# Changes to a minibinder against a Geobacter DUF86 protein

The target is a DUF86 domain-containing protein from Geobacter sp. FeAm09.

Target sequence: MECKEEIRRYFDELIALGELVLATKQSPDTPAIGDFVLEPRITYVWVTHVQNLLVKVFGAESAYYENFSYLIGRELTFMPMLRAQELLKSARDSFLPESSVQGYQT

Starting minibinder: NIEKLTLEEIFEYFDENGVYSEKEIDEKKEYVKENGIEDVEELVEFLDENEEKLSLALKQFRILVKILYYHHKLNQ

Backbone model:
Amino acid sequence: MECKEEIRRYFDELIALGELVLATKQSPDTPAIGDFVLEPRITYVWVTHVQNLLVKVFGAESAYYENFSYLIGRELTFMPMLRAQELLKSARDSFLPESSVQGYQT
Amino acid sequence: NIEKLTLEEIFEYFDENGVYSEKEIDEKKEYVKENGIEDVEELVEFLDENEEKLSLALKQFRILVKILYYHHKLNQ
């Protein structure tokens, strides 16, 4: 059984890893893409596991899961990934706000 | 009964999902063996402790391992 603090910690770890995914951005080989591209292996694995987390926490019919899936269901480049990362941060704070965490820091 | 995530399961995941080629998996297995790493928790700790010294390829490996590790912990 997971307590809320364990689940929030997993959100925090995936968010930190998402920053590393974003940091893999590079110019596309094909200028017509119109965005930076990301390292495809870590992006794929990260997206899959974020989807699993959102389903586990909020359910497959939730706005968080549906909106996240919409963002990553398009061409998954830097800007959609950036928006997906911000959505994940909002989902974490909706689940358990920072002010509710033991050992809160301002 | 809770089962720990094994190194074999991690490499199986990478192979089955096309994350790494067979050659890349062999290289990562050899890296793990050369550094005396016997389980996933040791691997995560080792990669974290040495993060600044890791090649780009190993920095990416660290990210991938940690995603699987935390996903497994949450689903226990």
């Amino acid at each position: 059984m997971e307590c809320k603090e364990e689940i929030r910690r997993y959100f925090d770890e995936l968010i930190a890893l998402g920053e590393l995914v974003l940091a893999t951005k590079q110019s596309p080989d094909t200028p017509a893409i119109g965005d930076f591209v990301l390292e495809p292996r870590i992006t794929y694995v990260w997206v899959t596991h974020v989807q699993n987390l959102l389903v586990k926490v909020f359910g497959a019919e939730s706005a968080y899961y549906e909106n996240f899936s919409y963002l990553i269901g398009r061409e998954l480049t830097f800007m959609p990934m950036l928006r997906a990362q911000e959505l994940l941060k909002s989902a974490r704070d909706s689940f358990l706000p920072e002010s509710s965490v033991q050992g809160y820091q301002t | 009964n809770i089962e720990k995530l094994t190194l074999e399961e991690i490499f199986e995941y990478f192979d089955e999902n096309g994350v790494y080629s067979e050659k890349e998996i062999d290289e990562k297995k050899e890296y793990v063996k050369e550094n005396g790493i016997e389980d996933v928790e040791e691997l995560v700790e080792f990669l974290d402790e040495n993060e600044e010294k890791l090649s780009l390829a190993l920095k990416q490996f660290r990210i991938l391992v940690k995603i699987l590790y935390y996903h497994h912990k949450l689903n226990q």

All structures and binding effects here are computed predictions, not measurements.

## Round 1: Ile63Phe

Ile63Phe is predicted to weaken binding. Ile63, on the binder's fourth helix, packs against target Leu17, Leu20 and Ile42. The phenylalanine variant has no reliable docked structure, but its ring may be too bulky for this hydrophobic patch. The starting design remains the baseline.

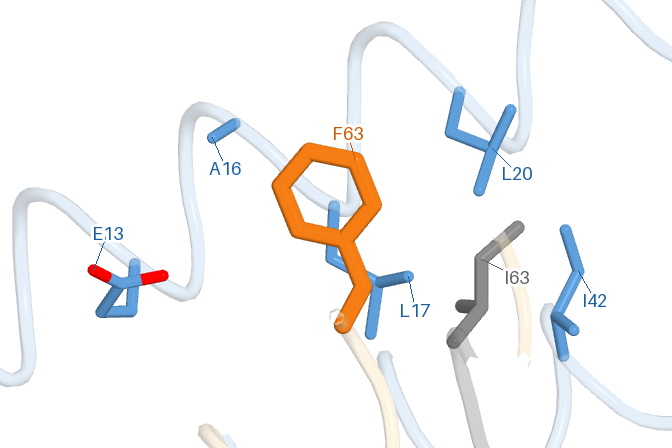
Ile63Phe near target Leu17, Leu20 and Ile42, with the old side chain gray, the new one orange and target residues blue. Each close-up shows one of several predicted models, with close polar atoms joined by dashes; the text follows the consensus of the predictions, so the two can differ.

## Round 2: Arg62Gln

With Arg62Gln, affinity is expected to fall. Binder Arg62, on the same helix, only grazes target Leu20. The variant loses a positive charge and cannot be placed confidently, so contacts offer no explanation. The baseline stands.

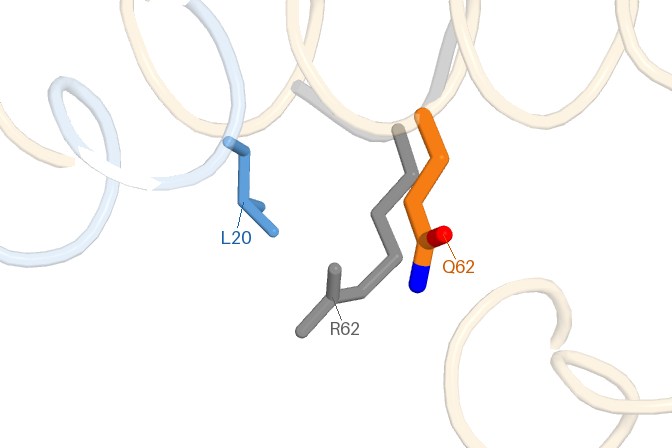
Arg62Gln beside target Leu20.

## Round 3: Tyr13Met and Leu74Glu

Tyr13Met with Leu74Glu is expected to give a much weaker binder. Tyr13, on the binder's first helix, rests on target Val45 and His49, while Leu74, late in the fourth, meets target Glu2, Tyr10 and Lys56. The variant's position is uncertain. Losing the aromatic ring or putting a charge in place of leucine could be responsible, and neither change is kept.

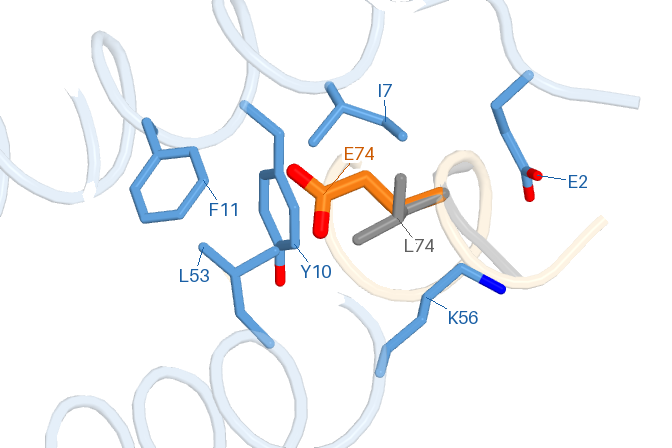
Leu74Glu overlaid on the earlier pose, near target Glu2, Tyr10, Leu53 and Lys56.

## Round 4: Ile67Tyr

Ile67Tyr is predicted to impair binding severely. Binder Ile67, in the fourth helix, fits against target Val45, Trp46 and His49. No convincing complex emerges with tyrosine, whose long ring plausibly needs more room than this site offers. Isoleucine stays.

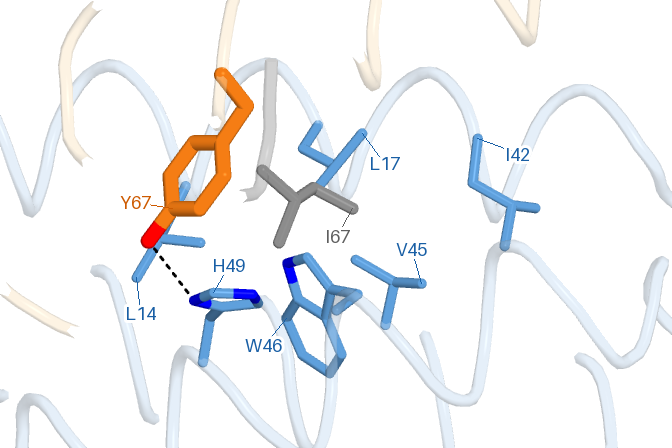
Ile67Tyr near target Val45, Trp46 and His49.

## Round 5: Leu64Arg and Ile67Phe

Under Leu64Arg and Ile67Phe, the modelled interface deteriorates. Binder Leu64 lies against target Arg41, Ile42 and Val45, so arginine would bring a positive charge near another, while phenylalanine again puts a ring at binder position 67. Either could interfere, but the docking is unreliable and the effects cannot be separated. Both changes are dropped.

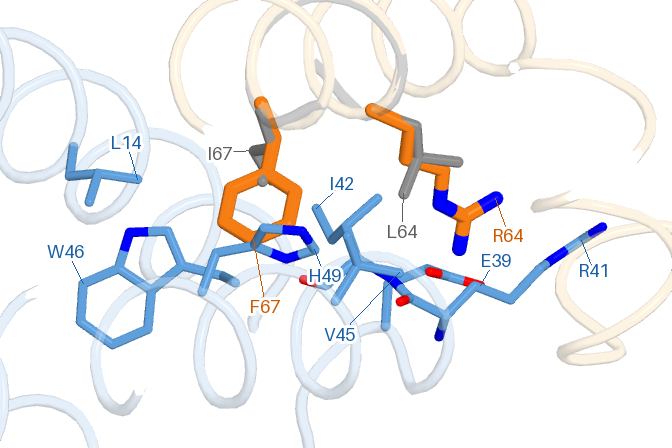
Leu64Arg and Ile67Phe overlaid on the earlier pose, near target Arg41, Ile42, Val45 and Trp46.

## Round 6: Ile63Trp

Ile63Trp is expected to reduce affinity. Like phenylalanine, tryptophan yields no dependable pose, suggesting that the space by target Leu17, Leu20 and Ile42 does not suit large aromatics. The baseline is unchanged.

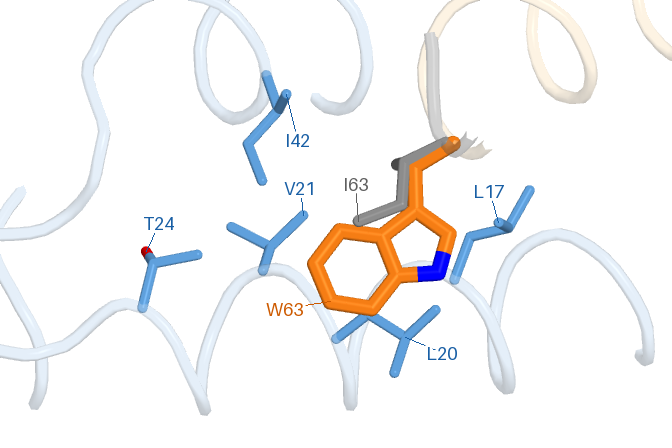
Ile63Trp overlaid on the earlier pose, near target Leu17, Leu20 and Ile42.

## Round 7: Arg62Ala and Tyr70Val

Together, Arg62Ala and Tyr70Val leave predicted binding about the same. Binder Ala62 makes no lasting target contact. Tyr70, also on the fourth helix, packs against target Tyr10 and Glu13, whereas valine meets Glu13, Leu14 and Leu17. The new hydrophobic packing may offset the lost ring. The pair is not adopted.

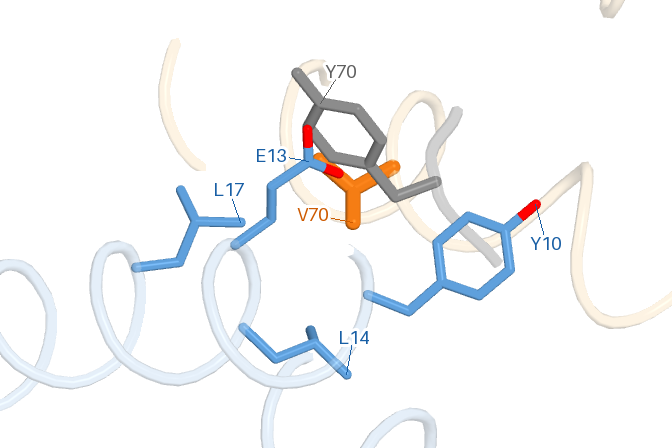
Tyr70Val among target Tyr10, Glu13, Leu14 and Leu17.

## Round 8: Ile63Thr

Ile63Thr is predicted to strengthen binding greatly. The binder shifts, and threonine sits on target Ala16 and Leu17, leaving Leu20 and Ile42. Binder Gln60 now reaches target Leu20, Leu64 reaches Leu17 and Lys66 reaches Glu13, while the binder's Val19 and Tyr20 loop residues let go of target Arg41.

Threonine is branched like isoleucine but smaller and more polar. It may let the fourth helix settle along the target helix bearing Glu13 and Leu17, consistent with the trouble caused by larger rings. This design becomes the baseline.

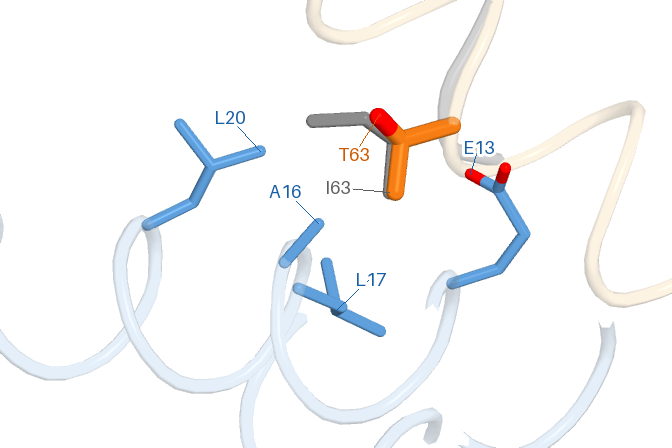
Ile63Thr near target Ala16, Leu17 and Leu20, with the old binder overlaid on the new pose.

## Round 9: Asn17His

Asn17His has little effect on expected affinity. Asn17, on the binder's first helix, just brushes target Tyr44, and histidine forms no persistent contact. The position appears peripheral, and the baseline keeps asparagine.

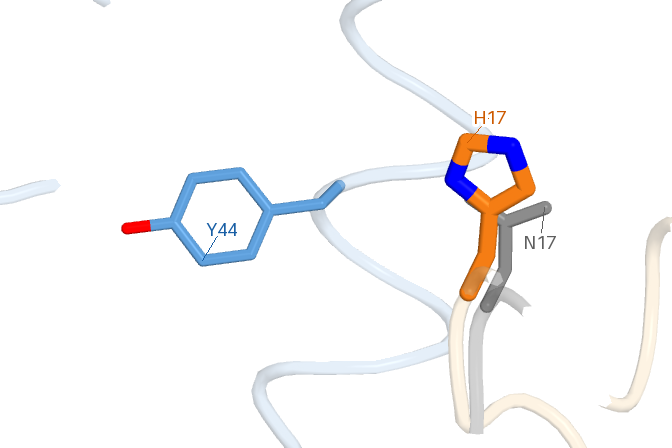
Asn17His beside target Tyr44.

## Round 10: Gly18Lys and Leu74His

Combining Gly18Lys with Leu74His is expected to make a weaker binder. In the binder's loop, Gly18 lightly touches target Arg41, and lysine finds no stable partner. Leu74 packs against target Cys3, Ile7, Tyr10 and Lys56. Histidine instead lies on Glu6 and Tyr10 and hydrogen bonds to Glu13, keeping a backbone hydrogen bond to Lys56.

Binder Val19 and Glu24 regain polar links to target Arg41, but Gln60 leaves target Leu20. Lost hydrophobic packing or lost loop flexibility could outweigh the gains. Neither change is retained.

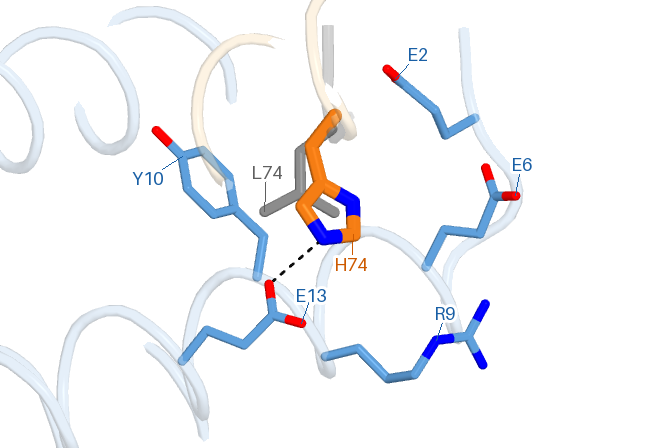
Leu74His near target Glu6, Tyr10 and Glu13, with the old binder overlaid on the new pose.

## Round 11: His71Gly

With His71Gly, the modelled interface improves. His71, on the binder's fourth helix, presses against target Tyr10, His49 and Asn52, which glycine hardly reaches. Binder Leu74 gains packing with target Leu53 and gives up its backbone hydrogen bond to Lys56. Glycine usually destabilizes helices, but removing the ring may relieve crowding here. Gly71 joins Thr63 in the baseline.

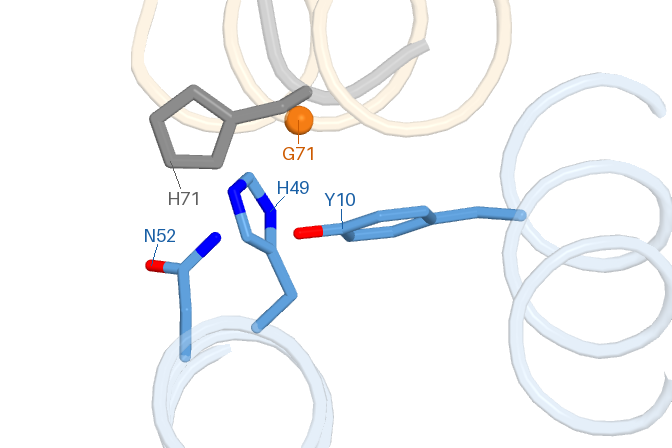
His71Gly near target Tyr10, His49 and Asn52.

## Round 12: Gly18Asp

Gly18Asp is predicted to impair binding. Where glycine only skims target Arg41, aspartate hydrogen bonds to it through the backbone, without forming a salt bridge. Meanwhile binder Tyr13 loses target Val45, and binder Asn75 loses its hydrogen bond to target Asn52. The loop may need glycine's conformational freedom, so glycine stays.

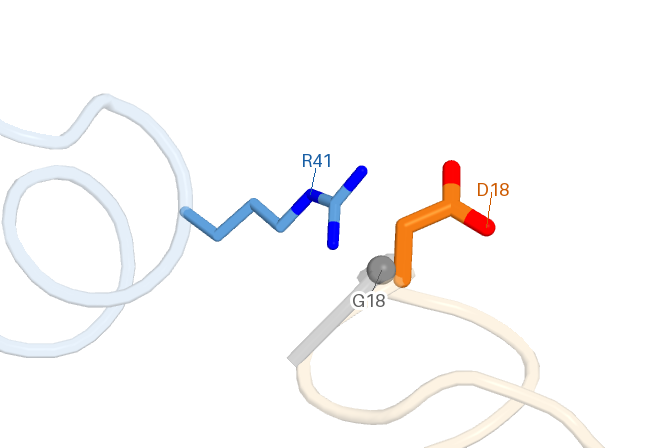
Gly18Asp beside target Arg41.

## Round 13: Tyr70Ala

Tyr70Ala is expected to reduce affinity sharply. Binder Tyr70 now spans target Glu6, Arg9, Tyr10 and Glu13, while alanine reaches only Tyr10 and Glu13. The binder moves, recovering contacts with target Arg41, but its Gln60 leaves target Leu20 and its Thr63 and Leu64 leave Leu17.

The ring probably anchors the shifted pose. Valine was tolerated before the shift and alongside another change, and it offers more packing surface than alanine. The baseline keeps tyrosine.

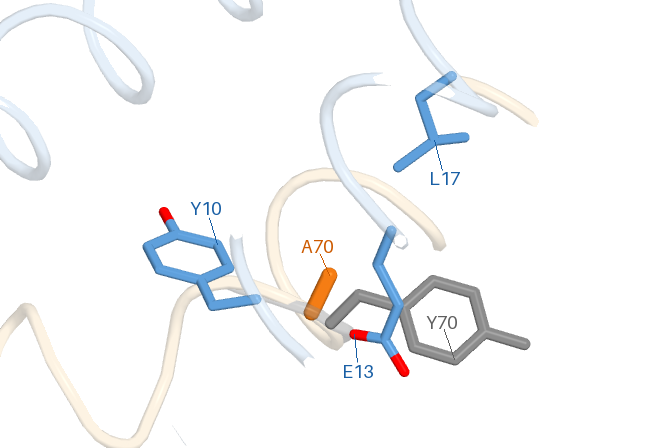
Tyr70Ala near target Tyr10, Glu13 and Leu17, with the old binder overlaid on the new pose.

## Round 14: Leu68Met and Leu74Phe

The modelled interface deteriorates markedly with Leu68Met and Leu74Phe. Binder position 68, in the fourth helix, stays marginal, adding a slight touch of target Val45 to that of His49. Phe74 keeps leucine's partners, target Ile7, Tyr10, Leu53 and Lys56.

Binder Tyr70 and Lys73 lose target Glu6, although Glu24 pairs with target Arg41 and Thr63 reaches Leu20. The ring may displace the helix end, but these contacts do not fully explain so large a drop or single out either change. Both are discarded.

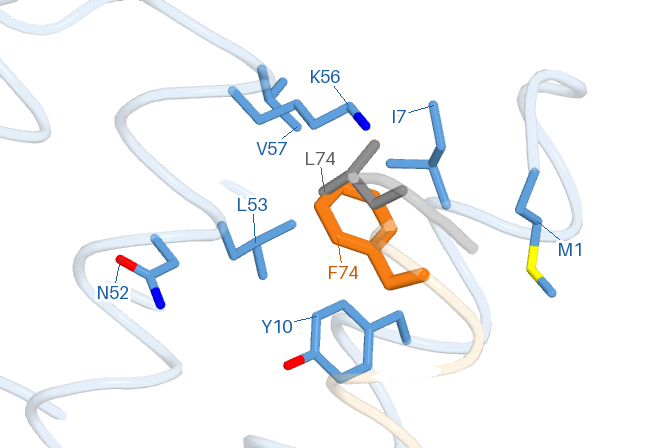
Leu74Phe among target Ile7, Tyr10, Leu53 and Lys56.

## Round 15: Tyr13His

Tyr13His is predicted to weaken binding. Binder Tyr13 packs on target Val45 and hydrogen bonds to His49, while histidine scarcely touches either. The shorter side chain seems unable to bridge the gap, and tyrosine is retained.

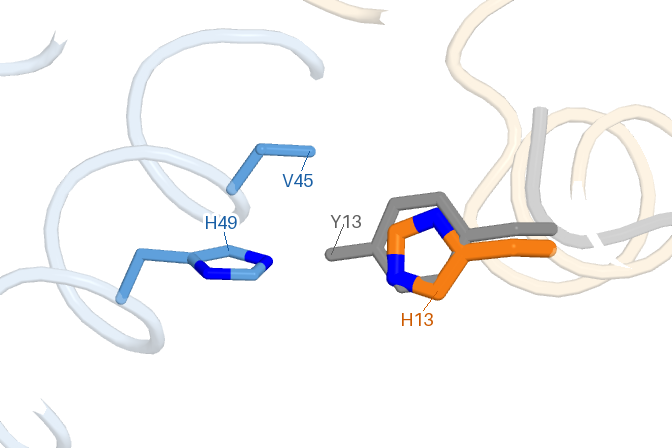
Tyr13His near target Val45 and His49.

## Round 16: Gln60Lys and Ile67Val

Gln60Lys with Ile67Val is expected to enhance affinity. Both binder positions keep their partners: Lys60 lies on target Leu20, and Val67 on target Glu13, Leu14, Leu17 and His49. Binder Thr63 also packs against target Ala16 in this variant. Valine may allow a closer fit, or lysine may suit the nearby acidic surface, but neither is tested alone. Both enter the baseline.

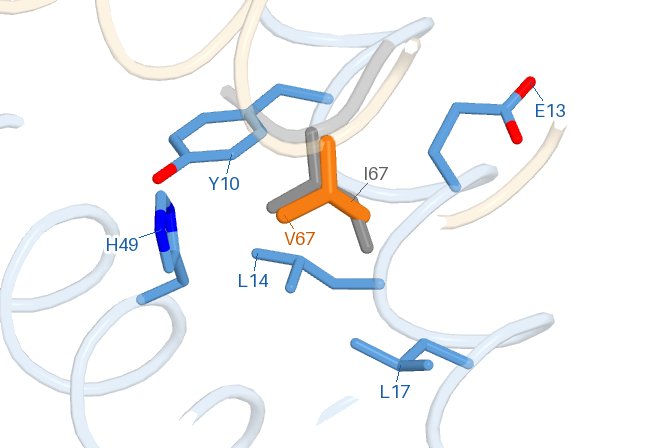
Ile67Val among target Glu13, Leu14, Leu17 and His49.

## The resulting design

The best design carries Gln60Lys, Ile63Thr, Ile67Val and His71Gly. Its modelled interface is confident, and it is expected to be a much stronger binder than the start.

Final sequence: NIEKLTLEEIFEYFDENGVYSEKEIDEKKEYVKENGIEDVEELVEFLDENEEKLSLALKKFRTLVKVLYYGHKLNQ

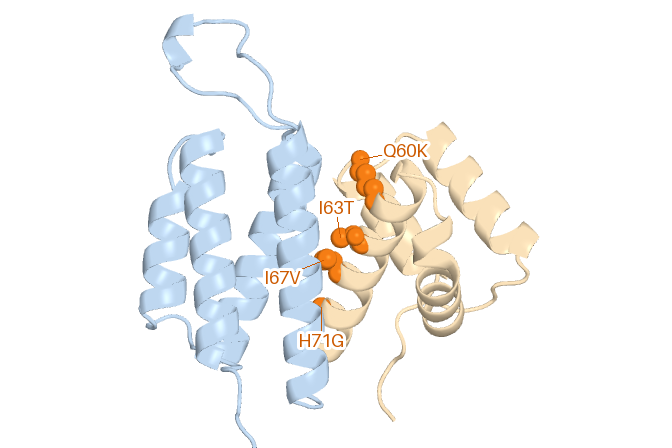
The final complex, with the target pale blue, the binder pale orange and side chains that differ from the start as orange spheres.

## What the predictions favor

The predictions favor a binder helix lying along the target helix from Glu6 to Leu20, with compact residues facing inward. Binder Thr63, Leu64 and Val67 gather around target Leu17, Lys60 covers target Leu20, and Gly71 leaves room near target Tyr10 and His49.

Larger side chains flank this center. Binder Tyr70 covers target Arg9, Tyr10 and Glu13, and binder Leu74 meets target Met1, Tyr10, Leu53 and Lys56. Binder Tyr13 packs on target Val45 and hydrogen bonds to His49. Binder Lys66 and Lys73 form salt bridges with target Glu13 and Glu6, respectively, while Asn75 and the Gly18 backbone hydrogen bond to target Asn52 and Arg41, respectively.

The predictions disfavor aromatics at binder positions 63 and 67, shortening Tyr13 to histidine or Tyr70 to alanine, and charged replacements for Gly18. Every variant replacing Leu74 also fares worse, though each carries a second change. Extra contacts with target Arg41 do not appear to compensate for disturbed packing along the binder's fourth helix.